Tuning a nanobody against a DUF1266 protein

Our target is a DUF1266 domain-containing protein from Bacillota, possibly just one domain of it: MSREELTKIIMDLFKTNKSVEAKLNLIFGGEDYGTTLLEKYKKRMYKIFNPSDIVRTGFSLEEAQRALSEFADICDSGRWYGDLALYFAECATDFTMCYGDINEKFYDVLGDAYHDAIVIAGKDEELYQLWKDRLEYILHEFSGFGWGMGDYITEEYYSLPWIEEE

Our starting binder is a nanobody of 119 residues: QVQLVESGGGLVQAGGSLRLSCAASGITLRGFVVGWYRQAPGKERELVAGIVTSGGKTYYADSVKGRFTISRDNAKNTVYLQMNSLKPEDTAVYYCAAREVASTEFAYWGQGTQVTVSS

In silico complex, binder last:
Amino acid sequence: MSREELTKIIMDLFKTNKSVEAKLNLIFGGEDYGTTLLEKYKKRMYKIFNPSDIVRTGFSLEEAQRALSEFADICDSGRWYGDLALYFAECATDFTMCYGDINEKFYDVLGDAYHDAIVIAGKDEELYQLWKDRLEYILHEFSGFGWGMGDYITEEYYSLPWIEEE
Amino acid sequence: QVQLVESGGGLVQAGGSLRLSCAASGITLRGFVVGWYRQAPGKERELVAGIVTSGGKTYYADSVKGRFTISRDNAKNTVYLQMNSLKPEDTAVYYCAAREVASTEFAYWGQGTQVTVSS
Repeated sequence: MSREELTKIIMDLFKTNKSVEAKLNLIFGGEDYGTTLLEKYKKRMYKIFNPSDIVRTGFSLEEAQRALSEFADICDSGRWYGDLALYFAECATDFTMCYGDINEKFYDVLGDAYHDAIVIAGKDEELYQLWKDRLEYILHEFSGFGWGMGDYITEEYYSLPWIEEE
Repeated sequence: QVQLVESGGGLVQAGGSLRLSCAASGITLRGFVVGWYRQAPGKERELVAGIVTSGGKTYYADSVKGRFTISRDNAKNTVYLQMNSLKPEDTAVYYCAAREVASTEFAYWGQGTQVTVSS
């Protein structure tokens, strides 16, 4: 395959696939592009979790999960993905505080997003320090909470290597 | 088997009051949105009131605001619609409907209860 043929294939993919476009822009655009894209997805996530009238319109967990998975395809398991996964868990926590108990699937998905953020923070102490207040917010709000979430979130948070044992 | 059973309908004079009940079996309404819909003959079904059972957040249509009050008793797995200052235009079949908070569509419907308001 010639360099020209490969370039044409890449340009066609870039032109026709938003996920490929975003991934290439992240590779070449660096921190500024990543930060901008993260904020765009946070705004989308916020709107999904904060409907104007939940009784009339409802809430779609699938739309929120789709936003997270789209971003995951762009960012791999890096710091930008971890930040959005944590934001997802924060939005779901706020949703619970606003609307009360939801269901098992909702809390499984919240727990999975928190776990992803924990794994990433566990590999990078600077990210842990950056996200510490956000991780602890979720921990404190779910203290003693049902659905197994209180125990799960506690176990996840205290699995971090940066946490001193008492 | 999931069932929503409405009760409390009937005939009432204008200015009167009725209290509708929606009792659920086969599911626990906690984590649900329960709505009261009504449908008059020849008209489309409309949402008149709704409640998020866990958090207590409510919705009222403009046509009933200040006159109707939705409430819940989670221990009895029941939602109520207190209808005060009834008008002839409130005459309809009233339906209880339920959906999970994290859903976009009402999955469970009662059979309906007739409310008739005479002048």

The site combines two stretches of the target, Ser52 to Leu61 and Phe95 to Phe106, each part helix and part loop. It offers hydrophobic side chains such as Val55, Phe59 and Tyr99, and charged ones such as Asp53 and Asp101. Numbering runs sequentially along each chain and follows no antibody scheme. Every structure and every change in binding here is a computed prediction, with no measurement to confirm it. We compare each variant with the current lead, initially the starting binder.

Variant 1. We begin with Y59P in CDR2, where the tyrosine rests against the target's Val55 and Arg56. Where this mutation is made, predicted affinity slips. Proline touches Val55 and Asp53 but gives up Arg56, and the binder's Val101 loses the target's Ile54. Proline probably lacks the reach, and may also strain the strand it sits in.

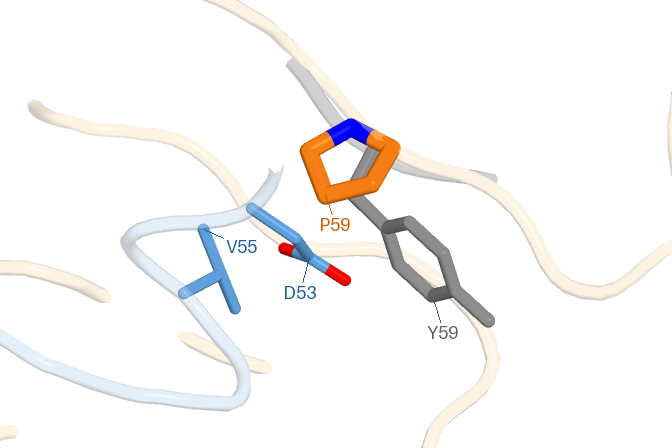
Y59P beside the target's Asp53 and Val55, with the old binder laid onto the new pose, the old side chain gray, the new one orange and target residues blue. In every panel, a dashed line is a polar contact in that particular model; the discussion ignores those that don't recur across predictions.

Variant 2. Next is V33Y+E100D. Val33, in CDR1, leans on the target's Val55, while Glu100, in CDR3, hydrogen-bonds to its Asn103. Assuming the binder acquires both, the complex is predicted to be much less stable. No reliable binding geometry emerges. Tyrosine may crowd Val55, or aspartate may fall short of Asn103, but we cannot separate the two.

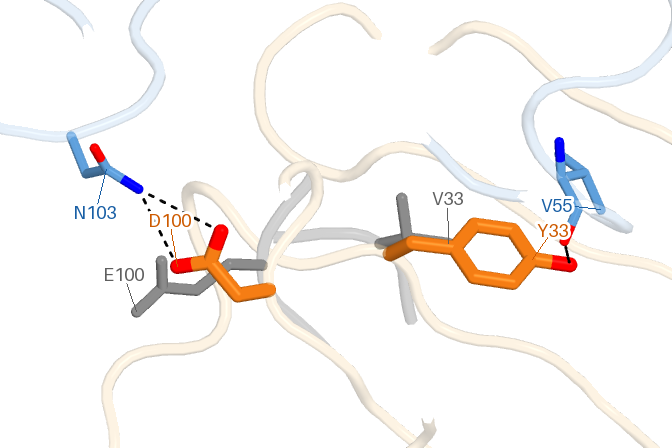
V33Y+E100D with the target's Val55 and Asn103.

Variant 3. Now take F32Y+A102I. Phe32, in CDR1, has no lasting contact with the target, and Ala102, in CDR3, touches its Phe59. Were the binder to take on this pair, the predicted result would be improved binding, so this becomes the current lead. Tyr32 still makes no steady contact. The isoleucine meets the target's Phe59, Leu61 and Phe106 and forms a backbone hydrogen bond with Leu61. The binder's Thr104 picks up Gly58, though its Val101 loses Ile54. Better filling of a hydrophobic patch is the likely explanation, but the mutations arrive together and neither can claim sole credit.

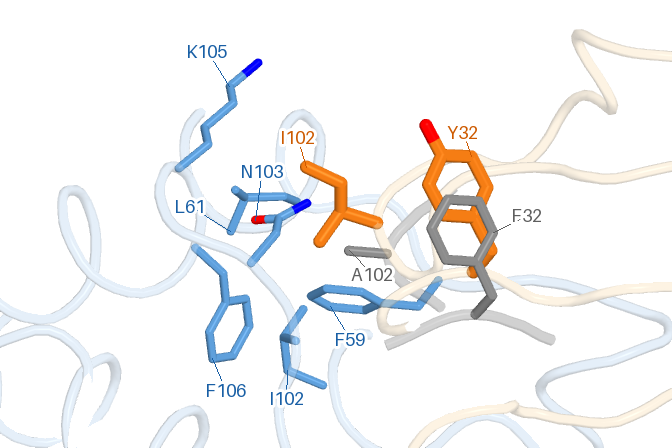
F32Y+A102I with the target's Phe59, Leu61, Lys105 and Phe106.

Variant 4. S54N changes a CDR2 serine that lies against the target's Gly100 and Asp101 and hydrogen-bonds to the Asp101 backbone. Given this mutation, we would expect diminished binding. Asparagine bonds to the backbones of the target's Tyr99 and Asp101, yet the binder's Gly55 and Lys57 both let go of Tyr99, and its Ile102 loses the backbone bond to Leu61. The larger side chain seems to win a local bond by displacing its neighbors.

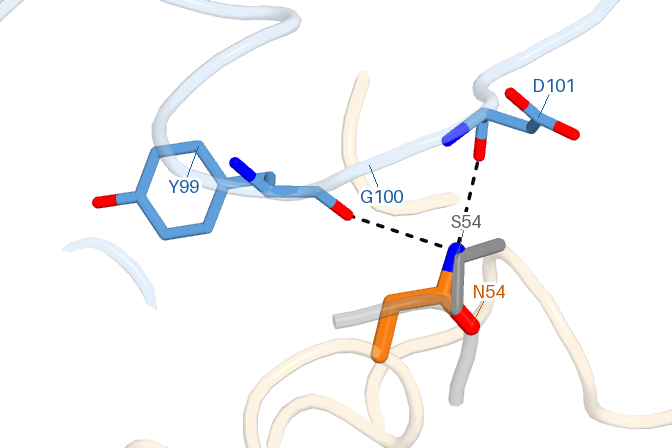
S54N with the target's Tyr99, Gly100 and Asp101.

Variant 5. V101R replaces a CDR3 valine that sits against the target's Phe95. With this mutation, predicted affinity drops sharply. The binder can no longer be placed with confidence. A long, charged side chain is presumably a poor fit for a hydrophobic spot, where it would have to shed its water.

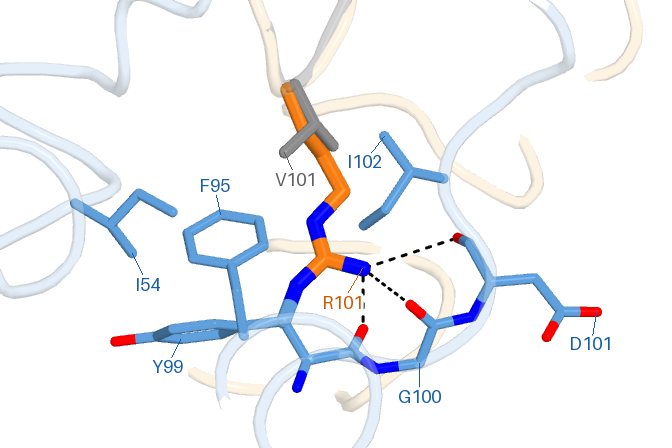
V101R with the target's Ile54, Phe95, Tyr99 and Ile102.

Variant 6. I51Y+V101L changes that same valine, along with a CDR2 isoleucine that only grazes the target's Val55. Assuming the binder acquires both, the modelled complex is less stable. Tyr51 remains at the margin, while Leu101 touches the target's Ile54, Phe95 and Tyr99. The added contacts do not explain the loss. Leucine may be too large here, or tyrosine may disturb the nanobody's own packing.

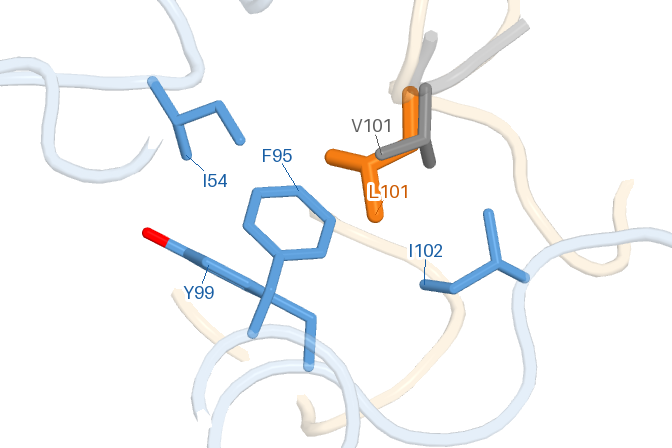
V101L with the target's Ile54, Phe95, Tyr99 and Ile102.

Variant 7. Consider K57L+R99L. Lys57, in CDR2, lies along the target's Tyr99, and the binder's Arg99, in CDR3, hydrogen-bonds to the backbone of Ile54 and Val55. Were the binder to take on both leucines, the predicted result would be a large loss of binding. The geometry of the complex becomes uncertain. Leucine's side chain cannot make arginine's hydrogen bonds, which is a plausible cause, though the change at position 57 may contribute.

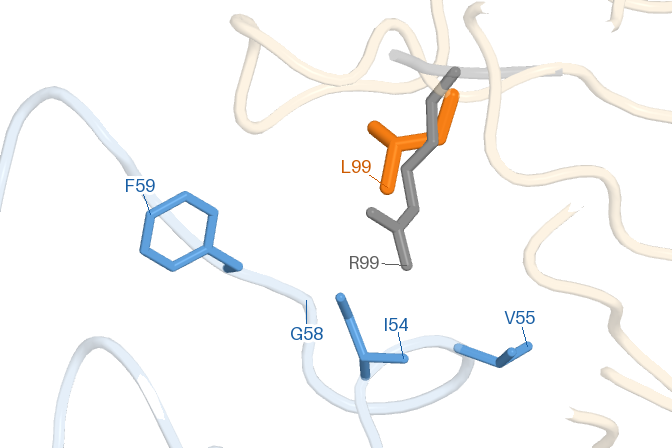
R99L near the target's Ile54, Val55, Gly58 and Phe59, with the variant laid onto the earlier design's pose.

Variant 8. G50T adds a side chain at a CDR2 glycine that just brushes the target's Val55. Given this mutation, we would expect greatly diminished binding. No dependable arrangement of the two proteins appears. Glycine may be what leaves room for Val55, in which case a branched threonine would be in the way.

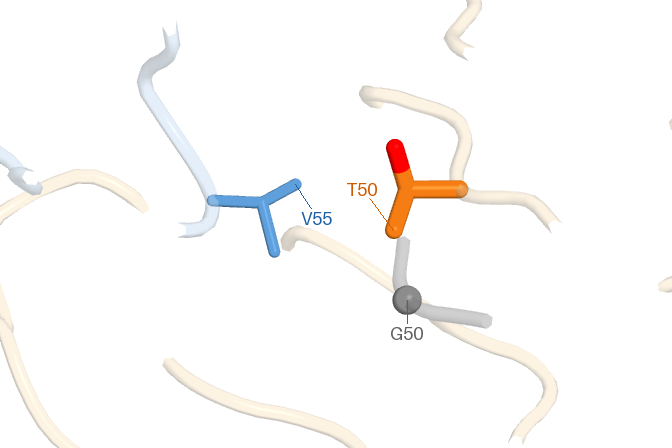
G50T with the target's Val55.

Variant 9. V52A trims a CDR2 valine that contacts the target's Tyr99. Where this mutation is made, computed affinity falls. Alanine still touches Tyr99, and the binder's Ser54 and Val101 now touch it too. However, Ser54 loses its bond to the Asp101 backbone, and Gly55 and Lys57 lose their hold on Tyr99. Valine's bulk probably keeps the loop in register with the target.

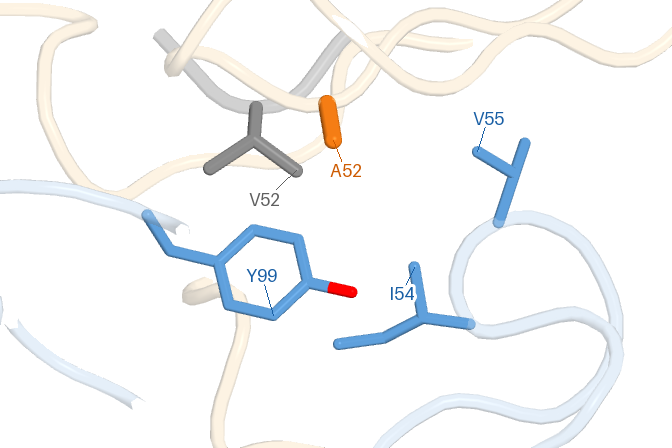
V52A with the target's Ile54, Val55 and Tyr99.

Variant 10. R99Y changes only the arginine that bonds to the target's Ile54 and Val55 backbone. Assuming the binder acquires it, the complex is predicted to be far less stable. The new tyrosine keeps a bond to Val55 but not to Ile54. The binder's Ser103 loses its backbone bond to Phe59, and its Glu105 ends up near the target's Glu62, a like charge. A rigid ring may shift CDR3, and removing the positive charge could aggravate that repulsion.

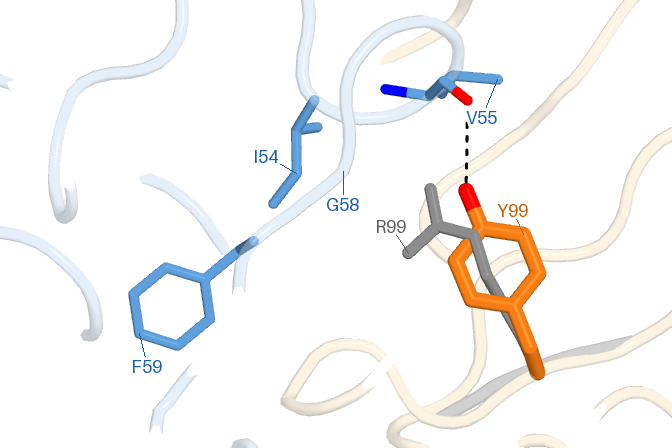
R99Y with the target's Ile54, Val55, Gly58 and Phe59.

Variant 11. V52G+I102A shrinks the binder's Val52, which meets the target's Tyr99, and its Ile102, which meets Phe59, Leu61 and Phe106. Were the binder to take on both, the predicted result would be a severe loss of binding. Its position on the target is no longer well defined. Stripping hydrophobic contact from CDR2 and CDR3 at once probably leaves too little grip, though we cannot apportion the loss.

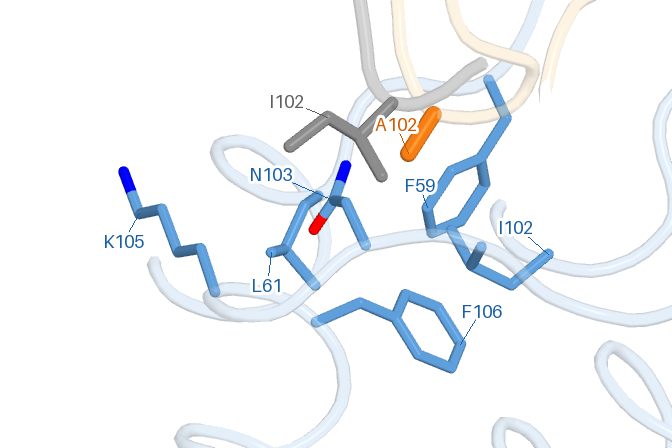
I102A with the target's Phe59, Leu61, Lys105 and Phe106.

Variant 12. I102M alters that isoleucine alone, with its contacts to Phe59, Leu61 and Phe106 and its backbone bond to Leu61. Given this mutation, we would expect much weaker binding. Methionine keeps the side-chain contacts and adds the target's own Ile102, but the backbone bond disappears. So do the hydrogen bonds from the binder's Ser54 and Gly55, and Thr104's contact with Gly58. Shape apparently matters as well as hydrophobicity, and the longer, more flexible chain may seat the binder differently.

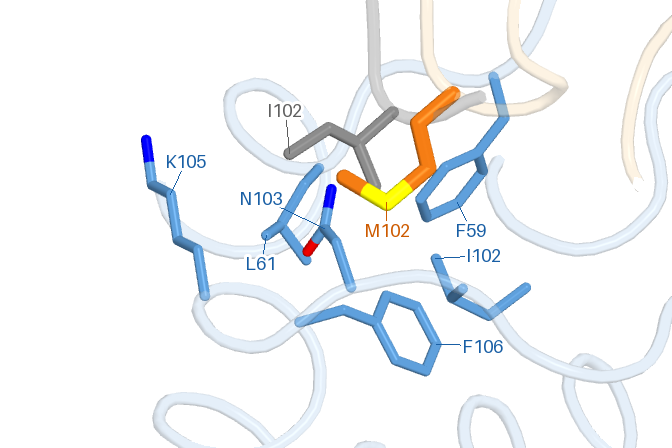
I102M with the target's Phe59, Leu61, Ile102 and Phe106.

Variant 13. K57Y replaces the CDR2 lysine that lies along the target's Tyr99. Where this mutation is made, predicted affinity climbs steeply, and we carry it into the current lead. Tyrosine keeps the Tyr99 contact, extends across the target's Asp53, Ile54 and Val55, and hydrogen-bonds to Asp53. It likely suits this mixed surface because the ring covers hydrophobic groups while the hydroxyl can engage a polar one.

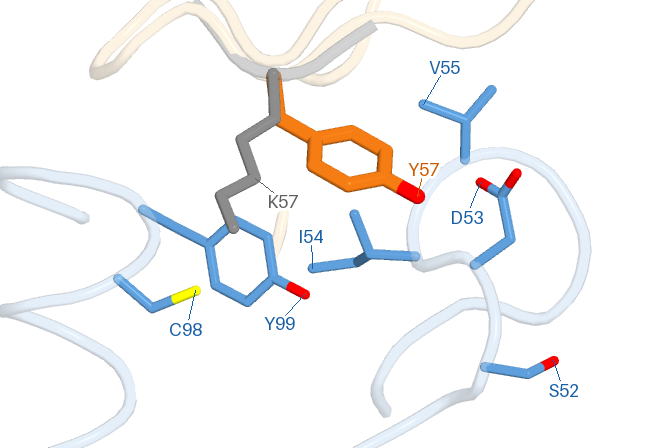
K57Y with the target's Asp53, Ile54, Val55 and Tyr99.

Variant 14. S103V changes a CDR3 serine whose backbone hydrogen-bonds to that of the target's Phe59. Assuming the binder acquires it, the modelled complex is more stable, so this mutation joins the current lead. The backbone bond stays and nothing new appears, so contacts do not explain the gain. Valine favors an extended backbone and might steady this pairing.

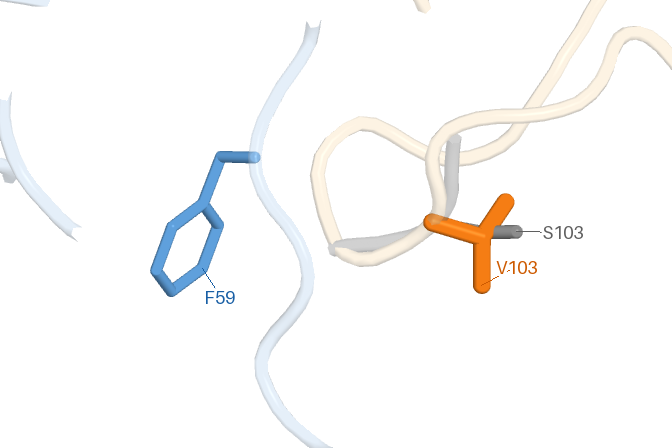
S103V with the target's Phe59.

Variant 15. Now take Y57W+I102L. The binder's Tyr57 spans the target's Asp53, Ile54, Val55 and Tyr99 and bonds to Asp53, while its Ile102 now meets Phe59, Leu61, Lys105 and Phe106. Were the binder to take on both, the predicted result would be a large loss of binding. Tryptophan covers the same residues without the Asp53 bond. Leucine keeps the backbone bond to Leu61 but trades Lys105 for the target's Ile102. The missing hydroxyl, the altered branching or both could be responsible.

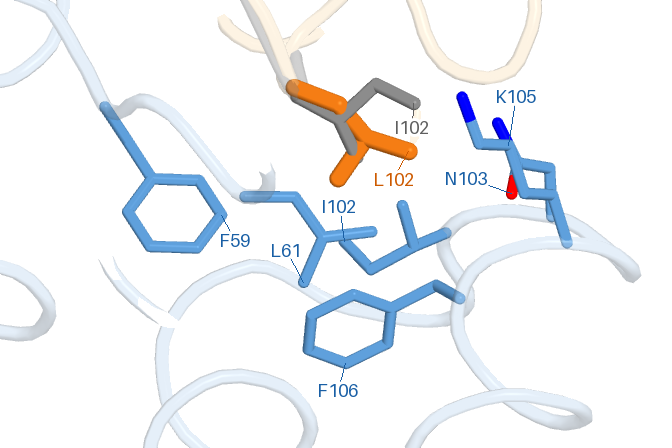
I102L with the target's Phe59, Leu61, Ile102, Lys105 and Phe106.

Variant 16. R99M again replaces the arginine bonded to the target's Ile54 and Val55 backbone. Given this mutation, we would expect diminished binding. Methionine only skims Ile54, Val55 and Gly58, and the binder's Ile102 loses Phe59. Together with the leucine and tyrosine variants, this suggests that the position needs both a slender, flexible chain and a tip that donates hydrogen bonds.

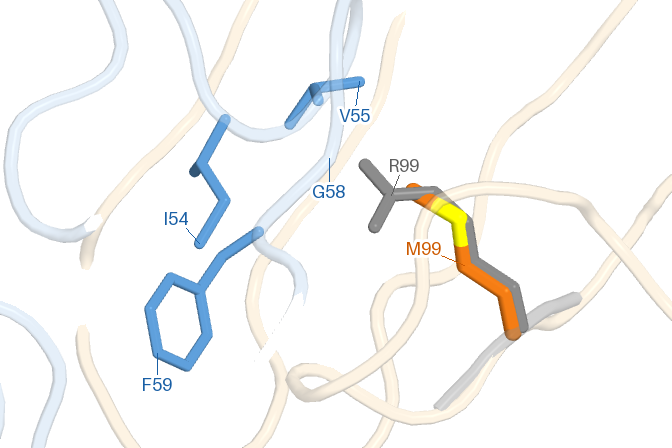
R99M with the target's Ile54, Val55, Gly58 and Phe59.

The best design overall carries F32Y+K57Y+A102I+S103V and is predicted to bind far better than the starting binder, with a confidently modelled interface: QVQLVESGGGLVQAGGSLRLSCAASGITLRGYVVGWYRQAPGKERELVAGIVTSGGYTYYADSVKGRFTISRDNAKNTVYLQMNSLKPEDTAVYYCAAREVIVTEFAYWGQGTQVTVSS

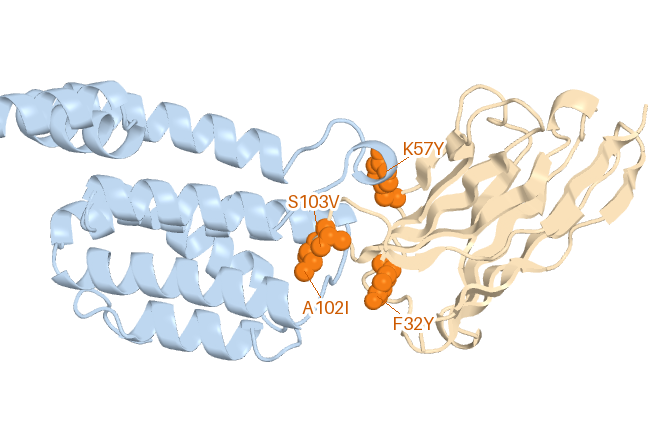
The whole final complex, with the target pale blue, the binder pale orange and side chains that differ from the start as orange spheres.

So what does this target want? In CDR2, the predictions favor tyrosine at binder position 57, covering the target's Asp53 to Val55 and Tyr99, and tyrosine at 59, beside Val55 and Arg56. Around them they favor compact residues: Gly50, Val52 against the target's Tyr99, and Ser54 against its Asp101.

In CDR3, they favor Arg99 bonding to the target's Ile54 and Val55 backbone, a small hydrophobic Val101 against Phe95, Ile102 on the patch formed by Phe59, Leu61 and Phe106, and Val103 pairing with the Phe59 backbone. The final model also has a salt bridge from the binder's Arg30 to the target's Asp101, which no variant probes directly.

On the binder, the predictions argue against enlarging position 50 or 54, shrinking 52, putting proline at 59, replacing Arg99, placing arginine at 101 or swapping Ile102 for methionine. Above all, they favor side chains that fit while preserving the surrounding hydrogen bonds, since extra contacts alone do not ensure better predicted binding.